# Nanobody variants against a Cytophaga iron(III) ABC transporter ATP-binding protein

Target, the ATP-binding protein or possibly one domain of it: MNTNLELSKVSITLNGKQIVHSVNLKAVSGDVIFITGDNGSGKSTLLKAIARYLPVSAGDIFFNARHFEEMPLPEWHRNVHFLPQHNTLAFPVEVKELLIMAFFRQKKWYEAYTPHQWLAVKGMAERFGITHLLNRNAKELSGGELQLCWLVQSFLAAPPVLLLDEPTQYLDAKNRTRFFSILHEMQAVEPFICICVTHDLPFKKEDYGQVLNLSN

Starting nanobody (VHH, 122 residues): ELQLVESGGGLVQAGGSLTVSCAASGFTFSDYMMGWSRQAPGKERELVAGIIRGGTIGYADTVKGRFTISRDNAKNTLYLQMNSLKPEDTAMYYCARIRERGAKSPDDADYWGQGTQVTVSG

In silico complex, binder last:
């Protein structure tokens, strides 16, 4: 599936202060875009606006040539998935059950999850190196372990557009490298648009996607 | 060129056994999740067995205990051993390269072969 996302002169004003200043961006399936900039430069604010959790004050966003205001919000969220910087669990759940919830919107309430869906959970957990966690209580995990679970769930949701806010903040160096490798490898196999706010850019230039700096 | 070529289908009596195989080429076979899907006349395609890169296996409830999936990464070959066959197992069987992320529809694969017919008389 080929997806196109365009931001044209997008500005965001919060409480009378312009936080994001006339941002332009074009992305297609397979693109990884890293948003950088100083603290307070509007990185997370831009992601939230693309996800339509915050209004855009000026400019336009297009998804497959459709203006974002022409799409109902539930339709937008089926195509644009946002993983925020901080996620918490309210109640105990096994990791495998947390991960299979990526498919909740694809099933009717009376249907069991399919063998394909369970196989996908096991396969993506293997890629992220967390198969040993699948039967664990998710509330007992370290911050880094839980972050890997959220990343696995986000990848399993398979949105055309994935927005990640500081996805590596709790990860050690090994798992940061693994995450970027998976992100790169997945673009060759199952391409999608990824827009990532992070301070942890890959150290090799060939591993970089596009970089958009907001501090200018 | 990516190819998945199934073979070994045929006519078998109820209660009998059959093995189908799939020769894969044009990609690094060992890097991918693989599976067998089937489609009976007038029915939707369904995944009956899958195997991930590390060898973990999943089965549909309708075939669990009767079917065994395996892979030989050295020969780039996927197998499905079918035992205790029933007339309702009659279908075209497809070798599939399975999407690692969720599917938009049931039994969604990024590539599958032409299929091999299994017919169970009984």

The site is mostly helical. Target residues H116, L119, K122, G123, E126 and R127 lie along one stretch, beside a largely hydrophobic patch of M124, F155, A158, M186 and F192 that adjoins the acidic loop residue E190.

Numbering is sequential along each chain and follows no antibody scheme. All structures and shifts in binding are computational predictions, with no measurement to confirm them. Each step alters the parent sequence, the best design up to that point.

## Step 1: K to Y at position 104

Computed binding goes down with tyrosine at this CDR3 position, and the change is dropped. Binder K104 has no stable target contact and the variant cannot be placed reliably, so contacts do not explain the loss.

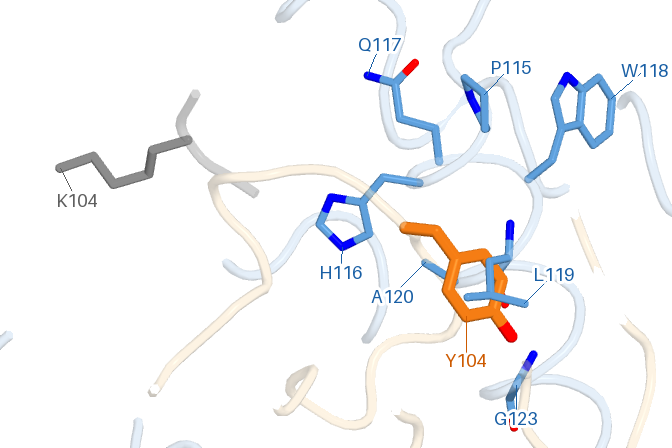
K (gray) to Y (orange) at position 104, overlaid on the parent pose, with target residues including H116, L119 and A120 in blue. Here and below, any dashes link polar atoms that lie close in one sampled model; the text counts only contacts that most of the models share.

## Step 2: R to F at position 101

Phenylalanine here is computed to be unfavorable, so arginine stays. From CDR3, R101 lies against target M124, F155, A158, M186 and F192, and forms a salt bridge and hydrogen bonds with E190. The variant's pose is uncertain, but a ring that might suit the hydrophobic patch cannot replace the charge pairing.

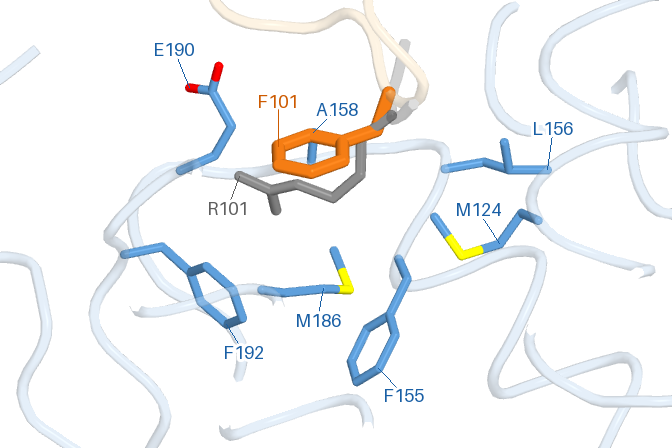
R to F at position 101, with target M124, F155, M186 and E190.

## Step 3: E to Y at position 100

With tyrosine replacing this CDR3 glutamate, computed binding goes down, and the parent sequence stands. Binder E100 packs and forms a salt bridge with target R127, while its backbone hydrogen-bonds to E190. Losing the negative charge is a plausible cause, though the variant has no dependable pose.

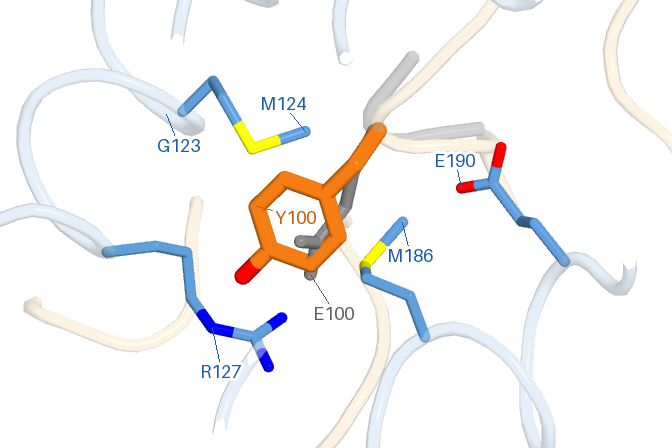
E to Y at position 100, with target M124, R127 and E190.

## Step 4: E to K at position 100

Lysine at the same position is computed to be strongly unfavorable and is not kept. Its placement is unresolved, but reversing the charge would probably turn attraction to target R127 into repulsion.

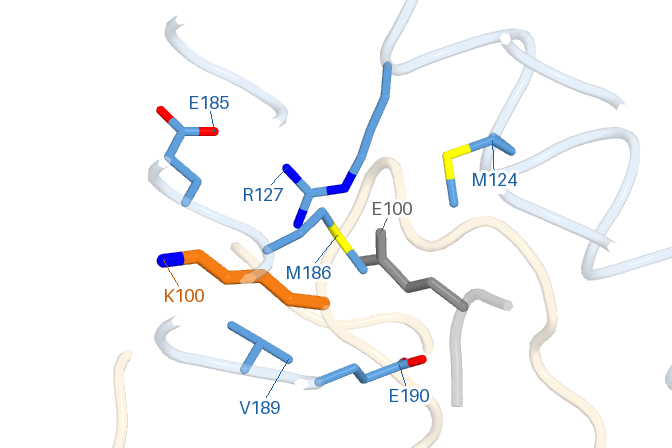
E to K at position 100, overlaid on the parent pose, with target R127 and E190.

## Step 5: R to G at position 101

Computed binding goes down sharply with glycine, so R101 remains. No reliable complex emerges. Glycine has no side chain to cover the target's hydrophobic patch or pair with E190, and it may also loosen CDR3.

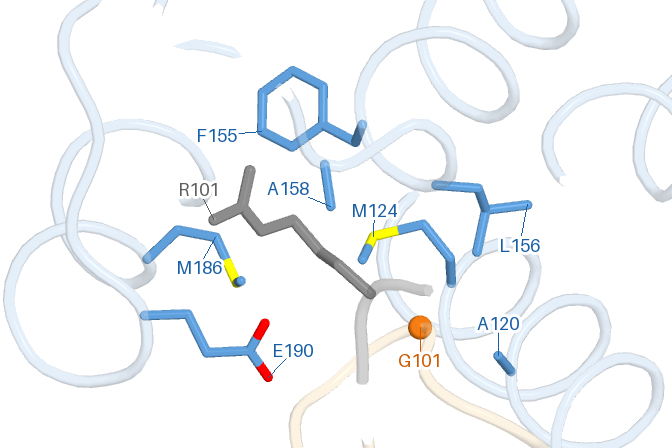
R to G at position 101, overlaid on the parent pose, with target M124, F155 and E190.

## Step 6: R to S at position 101

Serine is computed to be strongly unfavorable and is set aside. The pose is uncertain, but its small hydroxyl side chain offers neither arginine's reach nor its charge. Phenylalanine's milder loss suggests that bulk has some value here.

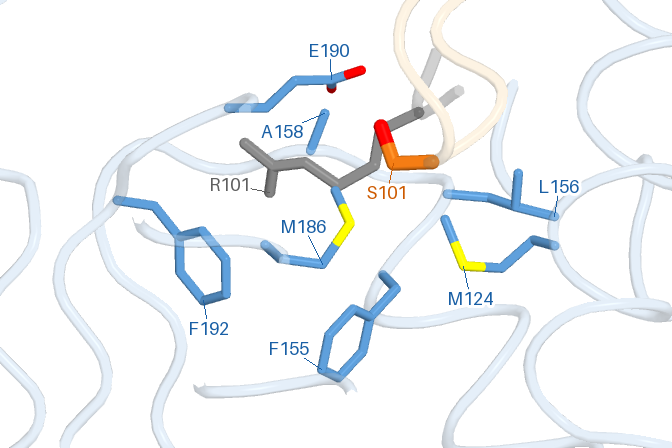
R to S at position 101, overlaid on the parent pose, with target F155, M186 and E190.

## Step 7: I to T at position 52

Computed binding goes up sharply with threonine at this CDR2 position. Binder I52 rests against target L119, G123 and E126. Threonine, also branched at its beta carbon, keeps those contacts and adds a hydrogen bond to E126, which probably explains the gain. Elsewhere, binder E100 stops packing against target R127 but retains the salt bridge. T52 enters the parent sequence.

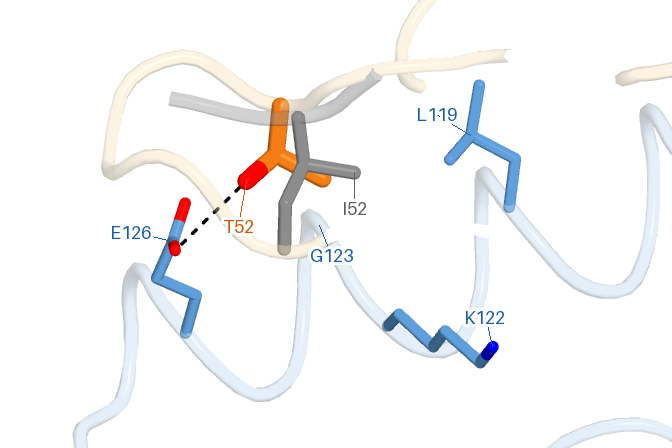
I to T at position 52, with target L119, K122, G123 and E126.

## Step 8: R to N at position 99

Asparagine at this CDR3 position is computed to be strongly unfavorable, and arginine is retained. In the parent sequence, R99 only grazes target E190, and the variant has no trustworthy pose. So slight a contact does not explain the loss; arginine may support the loop's shape or contribute longer-range attraction.

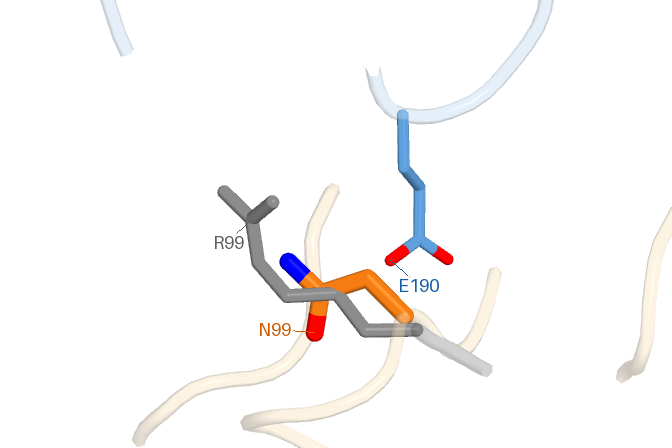
R to N at position 99, overlaid on the parent pose, with target E190.

## Step 9: E to D at position 100

Shortening glutamate to aspartate sends computed binding far down, and the change is dropped. The charge is the same, so charge alone seems insufficient. With one less methylene, the carboxylate may fail to reach target R127 while the backbone stays bonded to E190, although there is no reliable pose to show this.

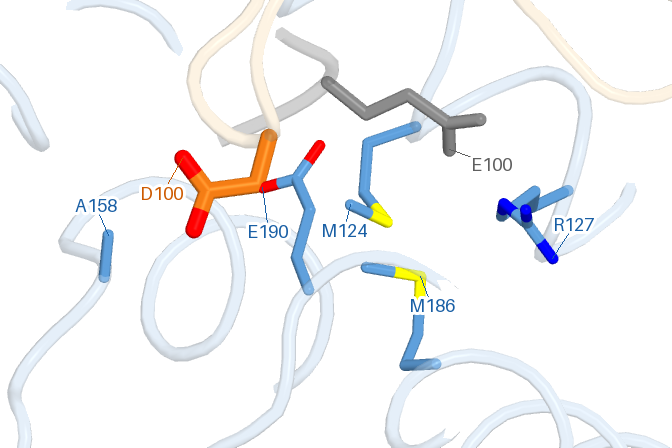
E to D at position 100, overlaid on the parent pose, with target R127 and E190.

## Step 10: S to K at position 105

Lysine here in CDR3 is computed to be favorable and joins T52 in the parent sequence. Binder S105 only brushes target H116, and K105 makes no lasting contact. Binder R101, however, gains packing against target L156. The benefit may be indirect, through how the loop sits.

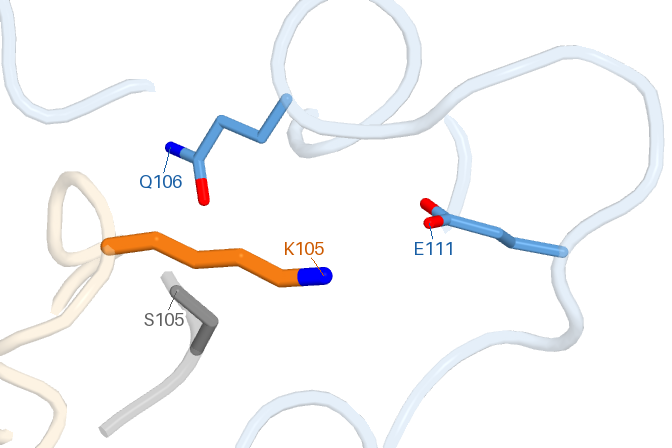
S to K at position 105, with the earlier binder overlaid on the new pose near target Q106 and E111.

## Step 11: G to E at position 50

Computed binding goes down with glutamate at this CDR2 position, so glycine stays. Where G50 scarcely meets target L119, E50 packs against L119 and H116 and hydrogen-bonds to H116. Binder T56, E100 and A103 also gain packing, against target L119, M124 and F103 respectively.

In exchange, binder G54 loses its backbone hydrogen bond to target E126, and binder I98 and R99 lose their contacts with H116. The larger side chain appears to shift both loops into a poorer fit despite the new contacts.

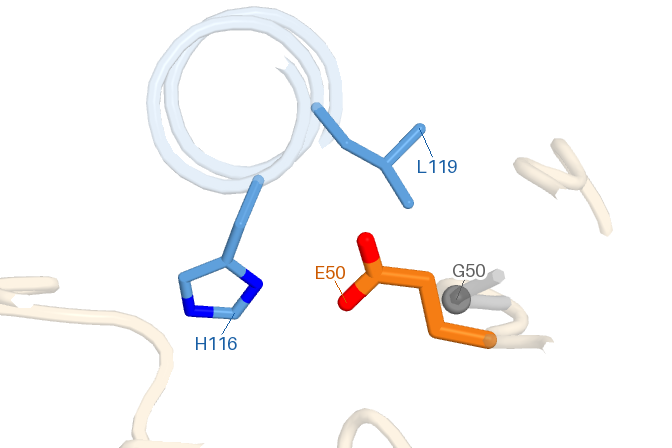
G to E at position 50, with target H116 and L119.

## Step 12: G to E at position 102

Glutamate in place of this CDR3 glycine is computed to be strongly unfavorable and is not kept. Binder G102 makes a backbone-to-backbone hydrogen bond with target L156. The variant cannot be placed with confidence, but a side chain could crowd this close approach or bring negative charge too near target E190.

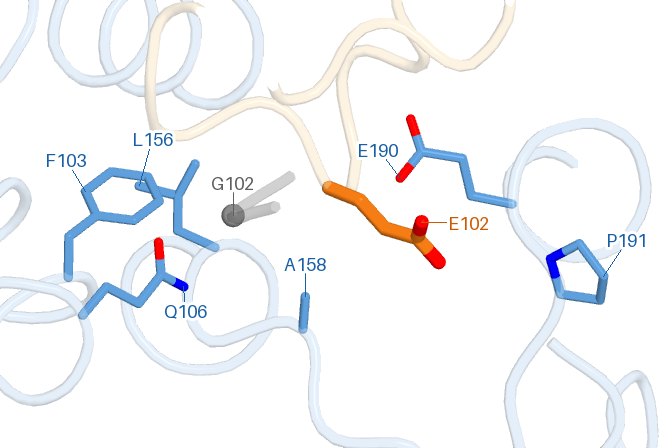
G to E at position 102, overlaid on the parent pose, with target L156, A158 and E190.

## Step 13: E to F at position 100

With phenylalanine, computed binding goes down steeply, and E100 remains. The ring packs against target R127 and M186 and the backbone bond to E190 survives, but the salt bridge is gone. Binder I98 and P106 gain packing against target L119 and T114, while binder T52, R99 and R101 lose contacts with target L119, H116 and L156 respectively. Hydrophobic contact seems a poor substitute for a well-placed carboxylate.

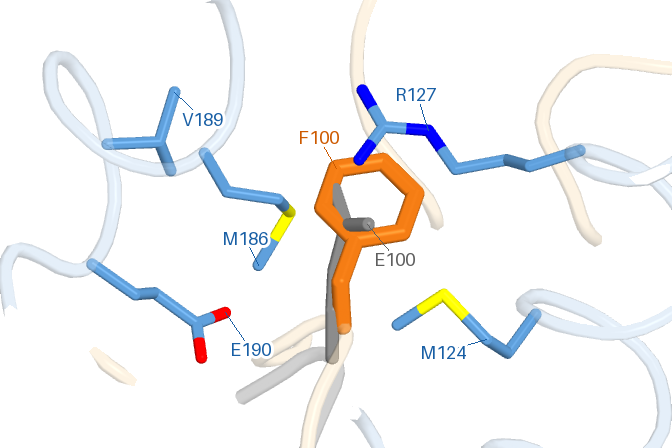
E to F at position 100, with target R127, M186 and E190.

## Step 14: R to Y at position 101

Tyrosine is computed to be strongly unfavorable, leaving the parent sequence as it is. Y101 touches target M124, M186, V189 and E190, but gives up F155, L156, A158 and F192, along with the salt bridge and hydrogen bond to E190. Binder Y32 also loses target V189, and binder E100 loses its backbone bond to E190. A new salt bridge from binder R99 to E190 does not compensate, suggesting that the site favors packing and charge together at position 101.

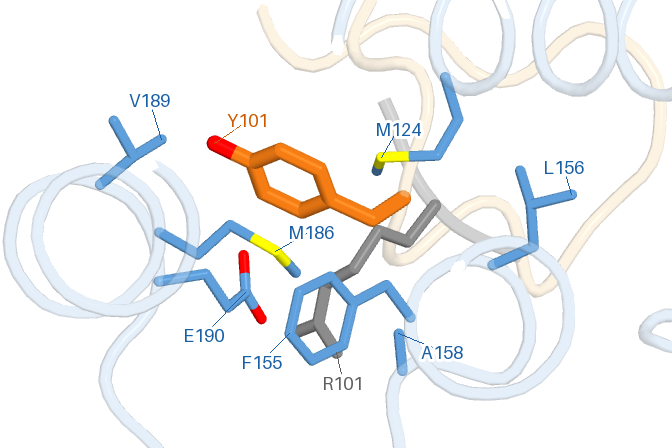
R to Y at position 101, with target M124, F155, M186, V189 and E190.

## Step 15: E to R at position 100

Arginine takes computed binding far down and is discarded. As with lysine, no dependable pose results, and the likely cause is a positive charge facing target R127 where a salt bridge had been.

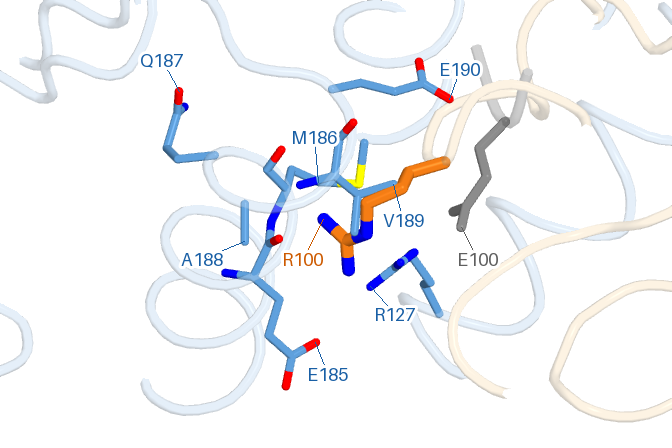
E to R at position 100, overlaid on the parent pose, with target R127, M186 and E190.

## Step 16: R to G at position 53

Computed binding is about the same with glycine at this CDR2 position, and the parent sequence keeps arginine. Binder R53 packs against target R127 despite their like charges, whereas G53 has no stable contact. Binder A60 gains packing against target P115, while binder T52, G54 and R101 lose contacts with target G123, E126 and L156 respectively. Relief of repulsion may roughly offset the losses.

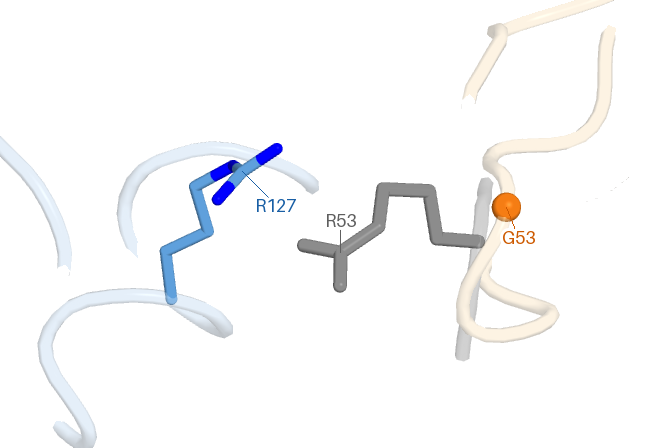
R to G at position 53, with target R127.

## Step 17: D to S at position 108

Serine at this CDR3 position is computed to be roughly neutral and is not carried forward. Binder D108 packs against target H116 and hydrogen-bonds to it through both backbone and side chain. S108 keeps only the packing, so those bonds seem to add little, perhaps because water competes for them.

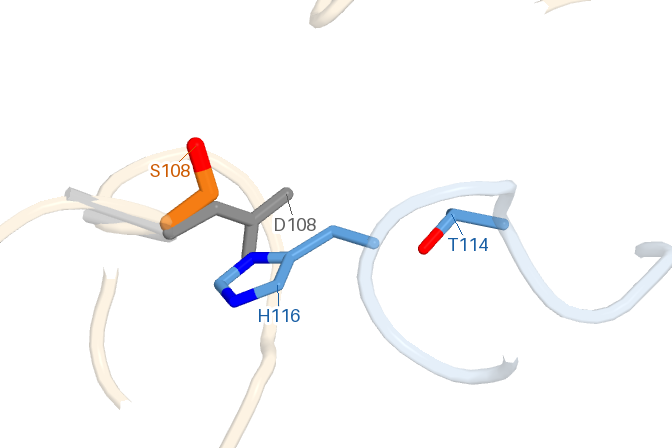
D to S at position 108, with target T114 and H116.

## Step 18: K to L at position 104

Computed binding goes down sharply with leucine, so lysine stays. Binder K104 has no persistent contact, and L104 only skims target Q106. Binder G54 loses its hydrogen bond to target E126, and binder D108 loses those to H116. These bonds also disappear in steps 16 and 17 respectively without net cost, so they do not readily explain the drop. An effect on CDR3 shape is possible.

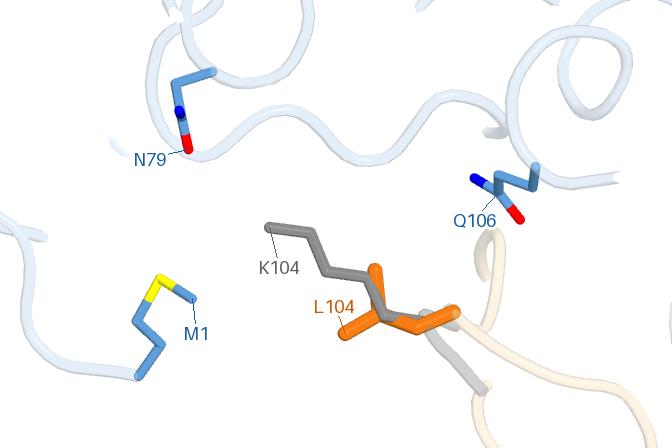
K to L at position 104, with target M1, N79 and Q106.

## The resulting design

The best design carries I to T at position 52 and S to K at position 105. Its computed binding is far above that of the start, and its interface is predicted with moderate confidence.

Final sequence: ELQLVESGGGLVQAGGSLTVSCAASGFTFSDYMMGWSRQAPGKERELVAGITRGGTIGYADTVKGRFTISRDNAKNTLYLQMNSLKPEDTAMYYCARIRERGAKKPDDADYWGQGTQVTVSG

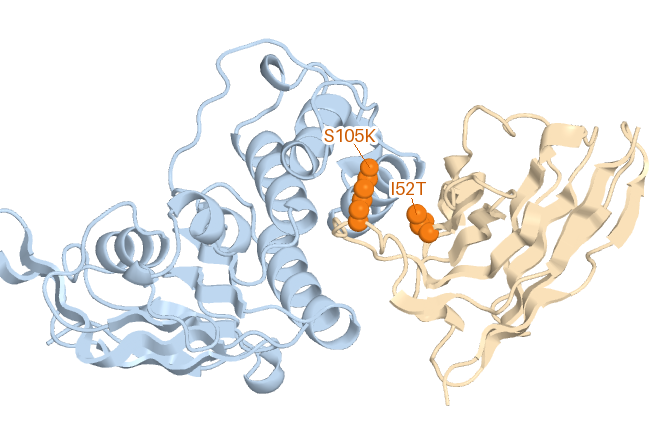
The whole final complex, with the target pale blue, the binder pale orange and the changed side chains T52 and K105 as orange spheres.

## What the predictions favor against this target

The predicted interface rests on binder positions 100 to 102 in CDR3. Position 100 favors glutamate, apparently for both its charge and its reach toward target R127. Position 101 favors arginine, which spans the hydrophobic patch and pairs with target E190. Position 102 favors glycine over glutamate where the backbone meets target L156.

In CDR2, the predictions favor threonine at position 52, which packs along the target helix and hydrogen-bonds to E126, and glycine over glutamate at position 50. Binder R99, K104 and K105 are each preferred to the alternatives tried, although direct contacts do not show why. Positions 53 and 108 tolerate glycine and serine respectively.

The changes to avoid, by these predictions, are shorter, aromatic or positive side chains at position 100, small or aromatic ones at 101, and tyrosine or leucine at 104. Extra packing is not expected to improve binding when it costs the salt bridges from E100 and R101 to target R127 and E190.